A minibinder for a nematode syntrophin PH domain

The starting design was a 63-residue minibinder that laid its third strand along an edge strand of its target, a syntrophin C-terminal PH domain-containing protein from Strongyloidea. All structures and outcomes described here came from computation, and none has been checked in the laboratory.

Target sequence: MLDIFINAYYKSVYAAVIAMQSRTFACSYEGRPSGLVLDIKQGISLYDIPTKSYVWHYRFRDLHSSADDGKVHVLLMFKDERSLNPGKLEPKDIECDEVLAVAYNIHSFLITKIVAADPDFLKQNPLL

Starting binder sequence: MREKLKELVIKKSGHRVKQEYYNSNYVLIKIEDGRKLFPRPESDDTDEEILESLEELLDEFYN

Co-folded model of the target and the binder:
Amino acid sequence: MLDIFINAYYKSVYAAVIAMQSRTFACSYEGRPSGLVLDIKQGISLYDIPTKSYVWHYRFRDLHSSADDGKVHVLLMFKDERSLNPGKLEPKDIECDEVLAVAYNIHSFLITKIVAADPDFLKQNPLL
Amino acid sequence: MREKLKELVIKKSGHRVKQEYYNSNYVLIKIEDGRKLFPRPESDDTDEEILESLEELLDEFYN
């Protein structure tokens, strides 16, 4: 009974992520007002509000690692194998009041892409 | 590998691991200071590569 309830809740979270396909969070990057864009197809991008332009864009496959402090900081570590320095880690420190929501959505998008490649993943990893 | 991971977190952060979730495709570490680390391994990452990724992440986040 409890397992069925947890699975139904989890599937509804997946459906919400898939239906949106994109989510944008207000944040700050290098002291500038910004938007962090999570897109299931396009990846992760940082929009700089003052210049009305994108500062960087990476695919989800380029996300090497991440961390958050549960308060205001999200650290994204990218490694772009197509760049001139393919082994170089590129840290992106993002300040956002909605840190838990950002972390949750990054995690949900990653799980969605992993499950698309390995449908049995959730059976083996019920905790997030 | 789990003991090395726990020791590395203490060495770099001064805090203990609160919880850890580990499998072949995904690693999540919750630290006692409220921080969460996602040293996401690629499918063919070795334990050594995962620990190196964790060290880089800790160095960036705590230093």

The binder's Lys36 and Phe38 made backbone hydrogen bonds with the target's Asp68 and Ser66. On one side of this pairing, the binder's second helix covered the target's sheet, reaching Leu75 and Met77. On the other, the binder's Tyr26 met the target's helical residues His107 and Phe121. Each new design was made from the best so far, the incumbent, and compared with it.

The first mutation was P39V, in the binder's third strand, where proline only grazed the target's His64 and Ser65. Predicted affinity rose sharply, and this design became the incumbent. Valine rested against Ser65, the binder's Leu37 reached the target's Ala67, and the binder's Arg40 gained hydrogen bonds to the backbone of the target's Arg61 and His64. Proline fits strands poorly, so replacing it probably let the pairing extend.

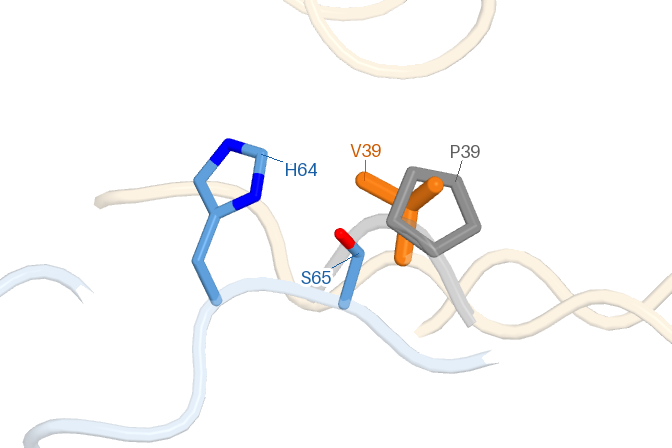
P39V beside the target's His64 and Ser65, with the old side chain in gray, the new one in orange and target residues in blue. Here and below, any dashes link polar atoms that lie close in one sampled model; only those that persist from model to model count as bonds in the text.

Next came K36S, in the same strand. Lysine lay against the target's Asp68, making both a salt bridge and a backbone hydrogen bond. The design was predicted to bind much more weakly and was dropped. Serine kept the backbone bond but lost the side-chain contacts, which suggests that strand pairing alone was not enough here.

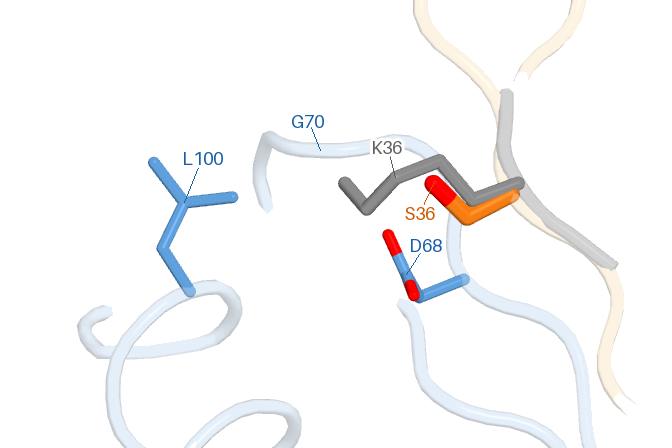
K36S with the target's Asp68, Gly70 and Leu100.

R40I replaced an arginine that touched the target's Leu110 and hydrogen-bonded to the backbone of Arg61, Leu63 and His64. Predicted affinity was essentially unchanged, and the incumbent stayed. Isoleucine kept the backbone bond to His64 and nestled against Leu63 and Leu110, apparently trading polar contacts for hydrophobic ones of similar worth.

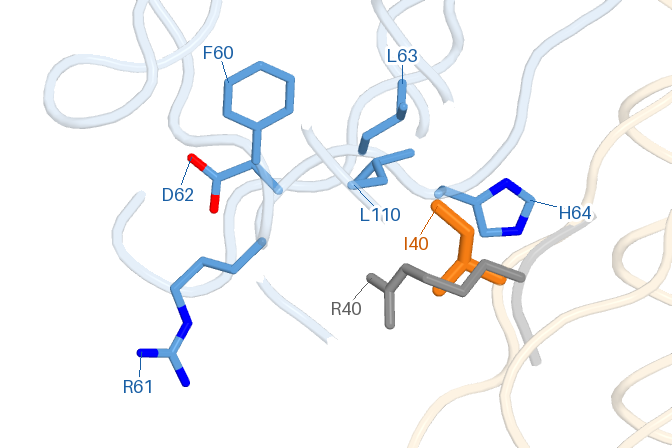
R40I with target residues including Arg61, Leu63, His64 and Leu110.

In a binder loop, N25Y changed an asparagine that touched the target's Phe121 and hydrogen-bonded to Asn125. The modelled interface improved, and the design took over as incumbent. Tyrosine lay against Ile114, Asp118 and Phe121 and hydrogen-bonded to Asp118, while the binder's Val39 lost its contact with Ser65. A ring tipped with a hydroxyl seems well suited to a hydrophobic patch with an acid at its rim.

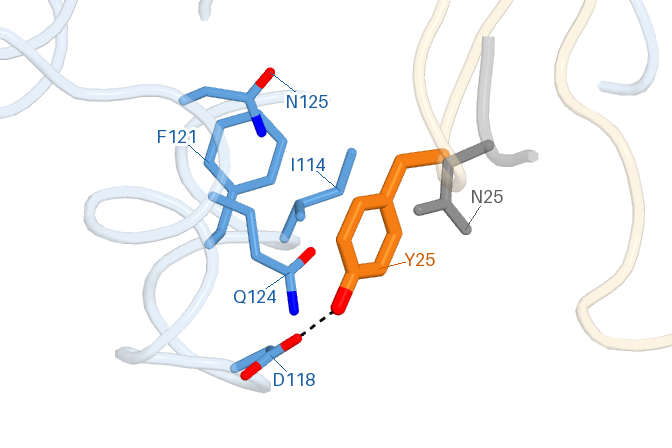
N25Y with the target's Ile114, Asp118, Phe121, Gln124 and Asn125.

E49D shortened a glutamate in the binder's second helix that had no lasting contact with the target. The design ranked about level with the incumbent and was not kept. Aspartate made no lasting contact either, so the interface presumably had little way to register the change.

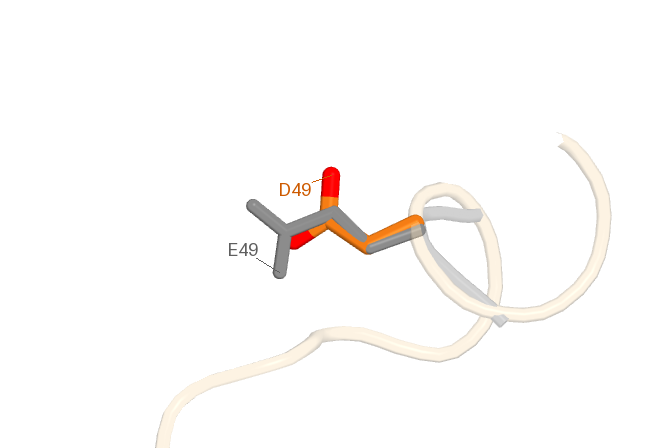
E49D, with no target residue near enough to be drawn.

R40P returned to the binder's Arg40, with its hydrogen bonds to the target's backbone and its contacts with Arg61 and Leu110. The result was a predicted loss, so arginine remained. Proline touched Leu63, His64 and Leu110 but made none of those hydrogen bonds. Since isoleucine had been tolerated, the likely cost was the backbone bond to His64, for which proline has no amide hydrogen to offer.

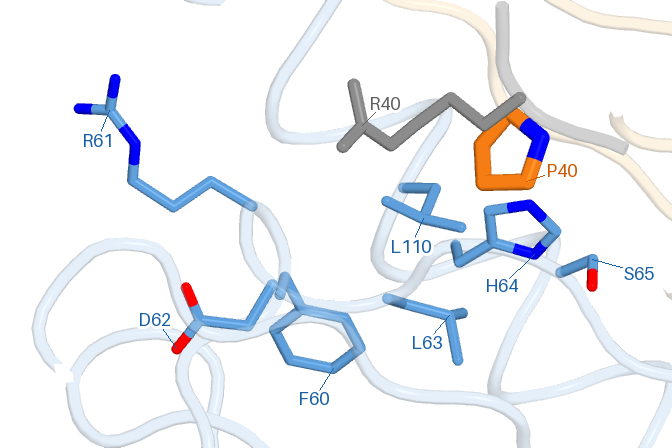
R40P with target residues including Arg61, Leu63, His64 and Leu110.

S53T added a methyl group to a serine in the second helix that hydrogen-bonded to the target's His64. Predicted affinity fell steeply, and the mutation was discarded. Threonine touched His64 without the hydrogen bond. Further along the helix, the binder's Glu56, Leu57 and Glu60 lost their respective contacts with the target's Leu89, Ala67 and Met77, and a new salt bridge from binder Glu42 to target Lys79 did not compensate. The branched side chain may have nudged the helix off its seat.

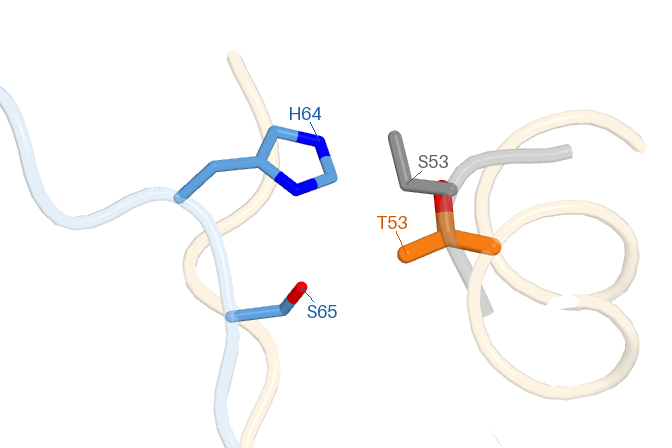
S53T with the target's His64 and Ser65.

One design combined N23Y, G34L and R35N. In the first strand, Asn23 hydrogen-bonded to the target's Asn125; in the third, Gly34 brushed Asp69 and Gly70, and Arg35 lay against Asp69. It ranked far lower and was set aside. The model could not place this binder reliably, so there were no new contacts to interpret, and no single mutation could be blamed.

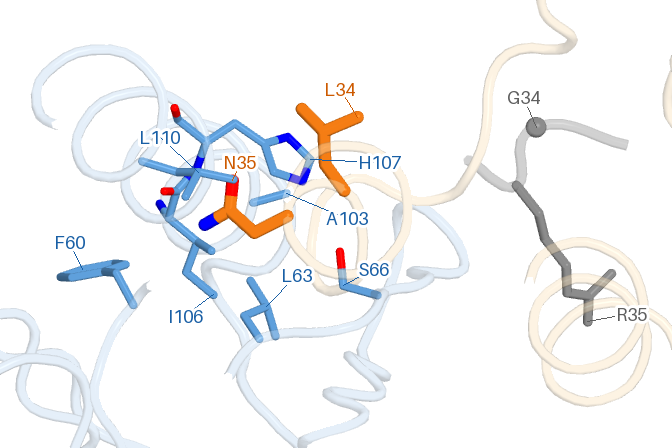
G34L and R35N, with the variant laid onto the earlier design's pose, and target residues including Ser66, Ile106, His107 and Leu110.

K36R kept the positive charge of the lysine that paired with the target's Asp68. This design was predicted to bind more weakly, and lysine stayed. Arginine retained the backbone bond, the side-chain contact and the salt bridge, so the contacts did not explain the loss. Taken with serine, it suggested that charge helped here but that side-chain shape also mattered.

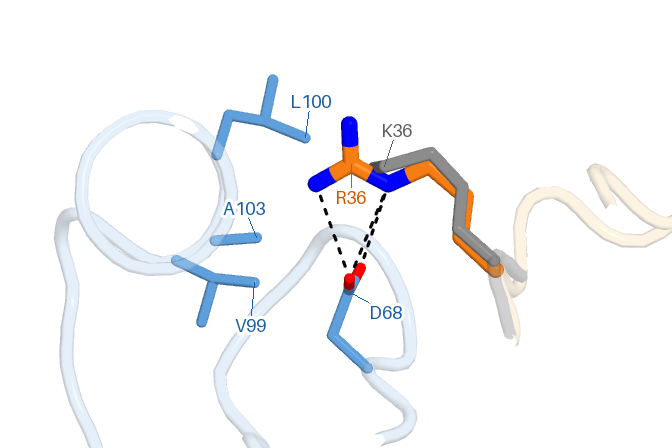
K36R with the target's Asp68, Val99, Leu100 and Ala103.

L28A, F38W and E56A were made together. Leu28, in the second strand, skimmed the target's His107, Phe38 paired with Ser66 and touched Leu110, and Glu56 leaned on Leu89. The modelled interface deteriorated badly, leaving the incumbent in place. Tryptophan kept the backbone bond and spread over Leu63, Ser65, Ser66 and Leu110, Ala28 touched the target's Leu128, and Ala56 hardly reached Met77 or Leu89. The binder's Lys36 and Arg40 also lost their close fit against Asp68 and Arg61. Crowding by tryptophan was one possibility, but either alanine could have contributed.

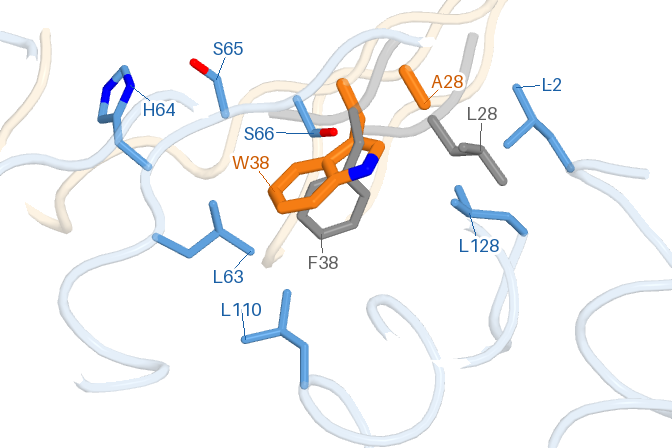
F38W and L28A with target residues including Leu63, Ser66, Leu110 and Leu128.

L57N altered the second-helix leucine that covered the target's Ser65, Ser66 and Ala67. A large predicted loss followed, and leucine was retained. Asparagine hydrogen-bonded to Ser65 but gave up that broad coverage, probably a poor exchange in a sheltered spot where polar groups must shed water.

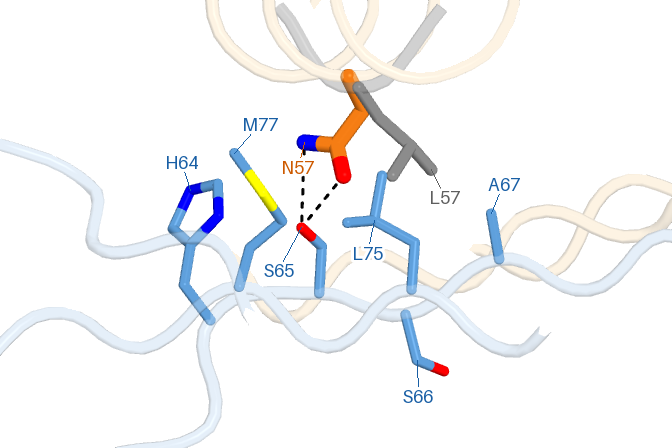
L57N with target residues including Ser65, Ser66, Ala67 and Leu75.

E56D trimmed the glutamate resting on the target's Leu89. The design ranked lower and went no further. Aspartate still touched Leu89, so the contacts gave no clear reason. Perhaps the shorter chain offered the leucine less nonpolar surface.

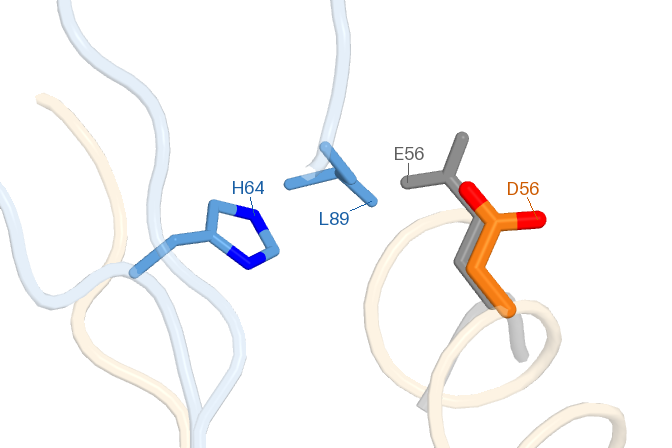
E56D with the target's His64 and Leu89.

Y25D replaced the loop tyrosine that contacted the target's Ile114, Asp118 and Phe121. Predicted affinity fell, and the incumbent kept its tyrosine. Aspartate scarcely reached Ile114, although the binder's Asn23 now touched Phe121. The likely costs were the missing ring, the lost hydrogen bond and a negative charge placed near Asp118.

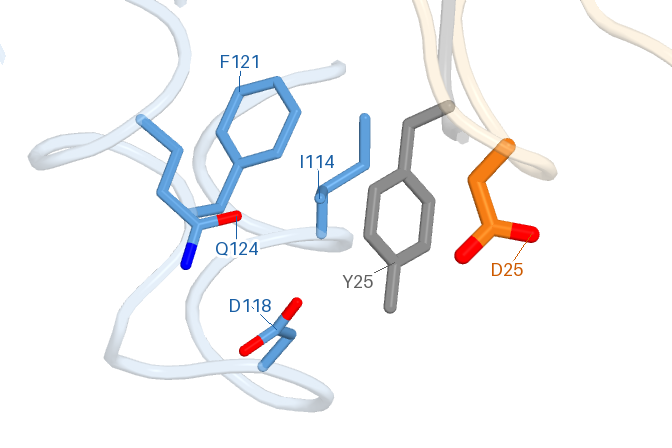
Y25D with the target's Ile114, Asp118, Phe121 and Gln124.

L57Q put a longer amide in place of the leucine over the target's Ser65 to Ala67. It ranked far below the incumbent and was rejected. No dependable binding arrangement emerged, but together with asparagine the result pointed to a need for a hydrophobic side chain here.

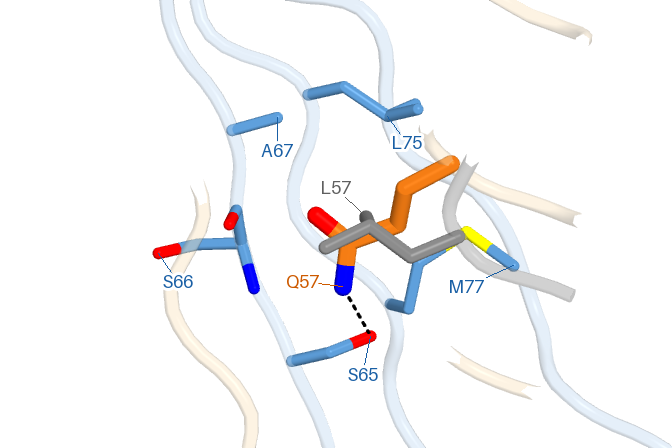
L57Q with the target's Ser65, Ser66, Ala67, Leu75 and Met77.

Y21T changed a first-strand tyrosine that, in the incumbent, lay against the target's Asp3. The design was predicted to bind more weakly and was not carried forward. Threonine held no consistent contact, presumably being too short, and contacts gained elsewhere, including the Glu42 salt bridge to the target's Lys79, did not make up for it.

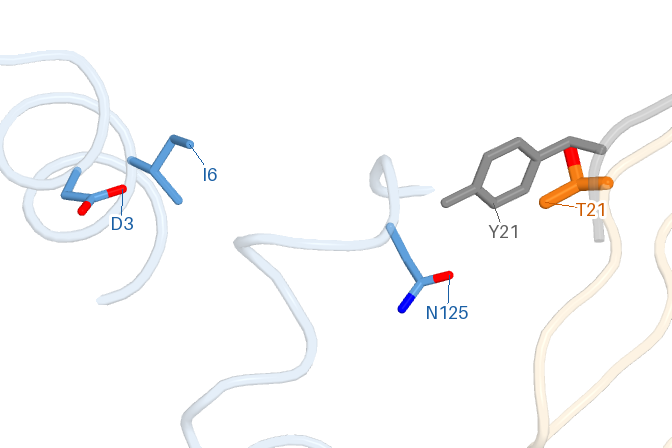
Y21T with the target's Asp3, Ile6 and Asn125.

Another design joined F38L, R40I and F61V. Phe38 and Arg40 paired with the target's edge strand and touched Leu110, while Phe61, in the second helix, covered Ala67, Asp68, Asp69 and Leu75. There was a predicted gain, and all three mutations entered the incumbent. Leu38 and Ile40 kept the backbone bonds and the Leu110 contacts, Ile40 also met Leu63, and Val61 only brushed Ala67 and Leu75. The binder's Tyr26 gained a hydrogen bond to His107 and a contact with Leu110, and its Asn23 reached Phe121. Smaller side chains may have let the binder settle against the target's helix. R40I alone had been neutral in an earlier incumbent, but no design isolated the other two, so the credit belonged to the combination.

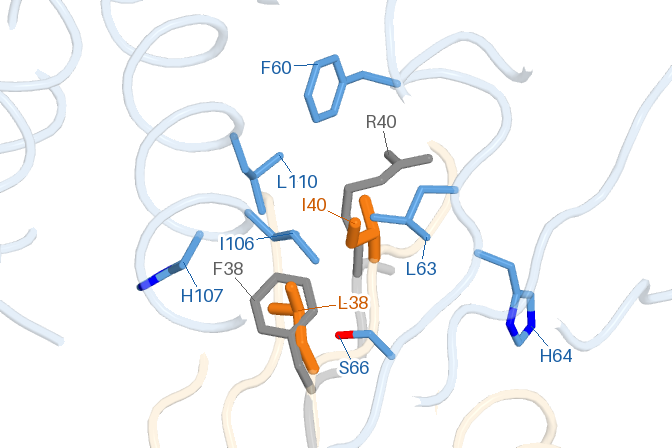
R40I and F38L with target residues including Leu63, His64, Ser66, His107 and Leu110.

E56R reversed the charge of the glutamate that touched the target's Leu89 and by now also hydrogen-bonded to His64. Predicted affinity held about steady, and the incumbent stood. Arginine kept the Leu89 contact and hydrogen-bonded to the backbone of Gly87 instead, while the Glu42 salt bridge to the target's Lys79 appeared again. Considering aspartate as well, length seemed to matter more than charge.

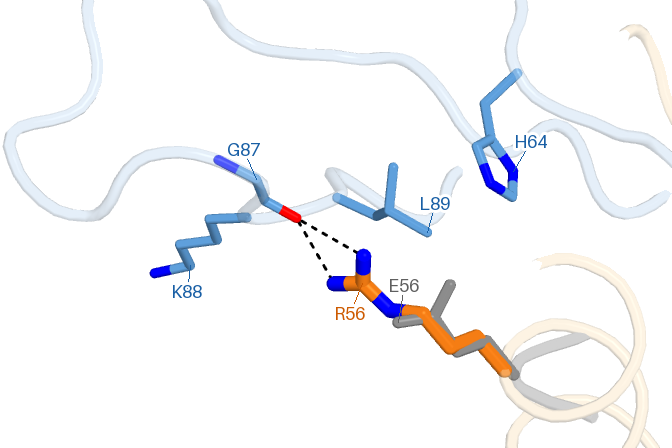
E56R with the target's His64, Gly87, Lys88 and Leu89.

The best design overall therefore carried N25Y, F38L, P39V, R40I and F61V. It ranked far above the starting design, and its interface was modelled with confidence.

Final binder sequence: MREKLKELVIKKSGHRVKQEYYNSYYVLIKIEDGRKLLVIPESDDTDEEILESLEELLDEVYN

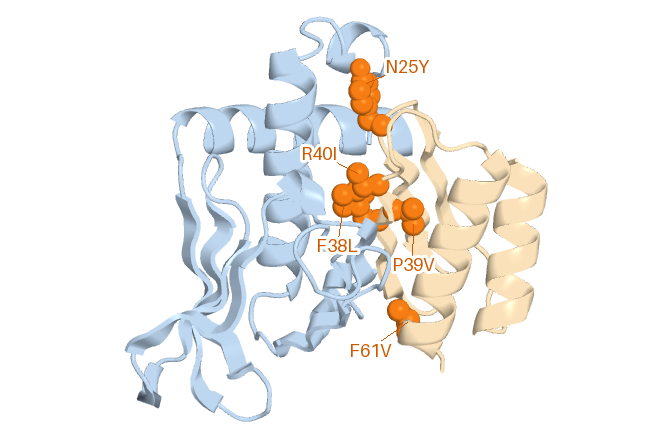
The whole final complex, with the target in pale blue, the binder in pale orange and the side chains that differ from the start as orange spheres.

For this target, the predictions favor a regular binder strand whose positions 36, 38 and 40 pair with the target's Asp68, Ser66 and His64, with no proline at 39 or 40. They favor lysine at 36 over serine or arginine, and valine at 39. Position 40 accepts arginine or isoleucine, and the best combination set Leu38 and Ile40 against the target's Leu110. Toward the target's helices, they favor tyrosine at 25 for Ile114, Asp118 and Phe121, and tyrosine over threonine at 21. The binder's Tyr26, though never varied, made broad contact there too.

Along the binder's second helix, the predictions favor a small serine at 53 to hydrogen-bond with the target's His64, a long side chain of either charge at 56 beside Leu89, and leucine at 57 over Ser65 and Ser66. The unvaried Glu60 covered the target's Leu75, Met77 and Pro91, while a large ring at 61 was dispensable in the combination tried. The changes they disfavor include threonine at 53, polar amides at 57, and aspartate at 25 or 56.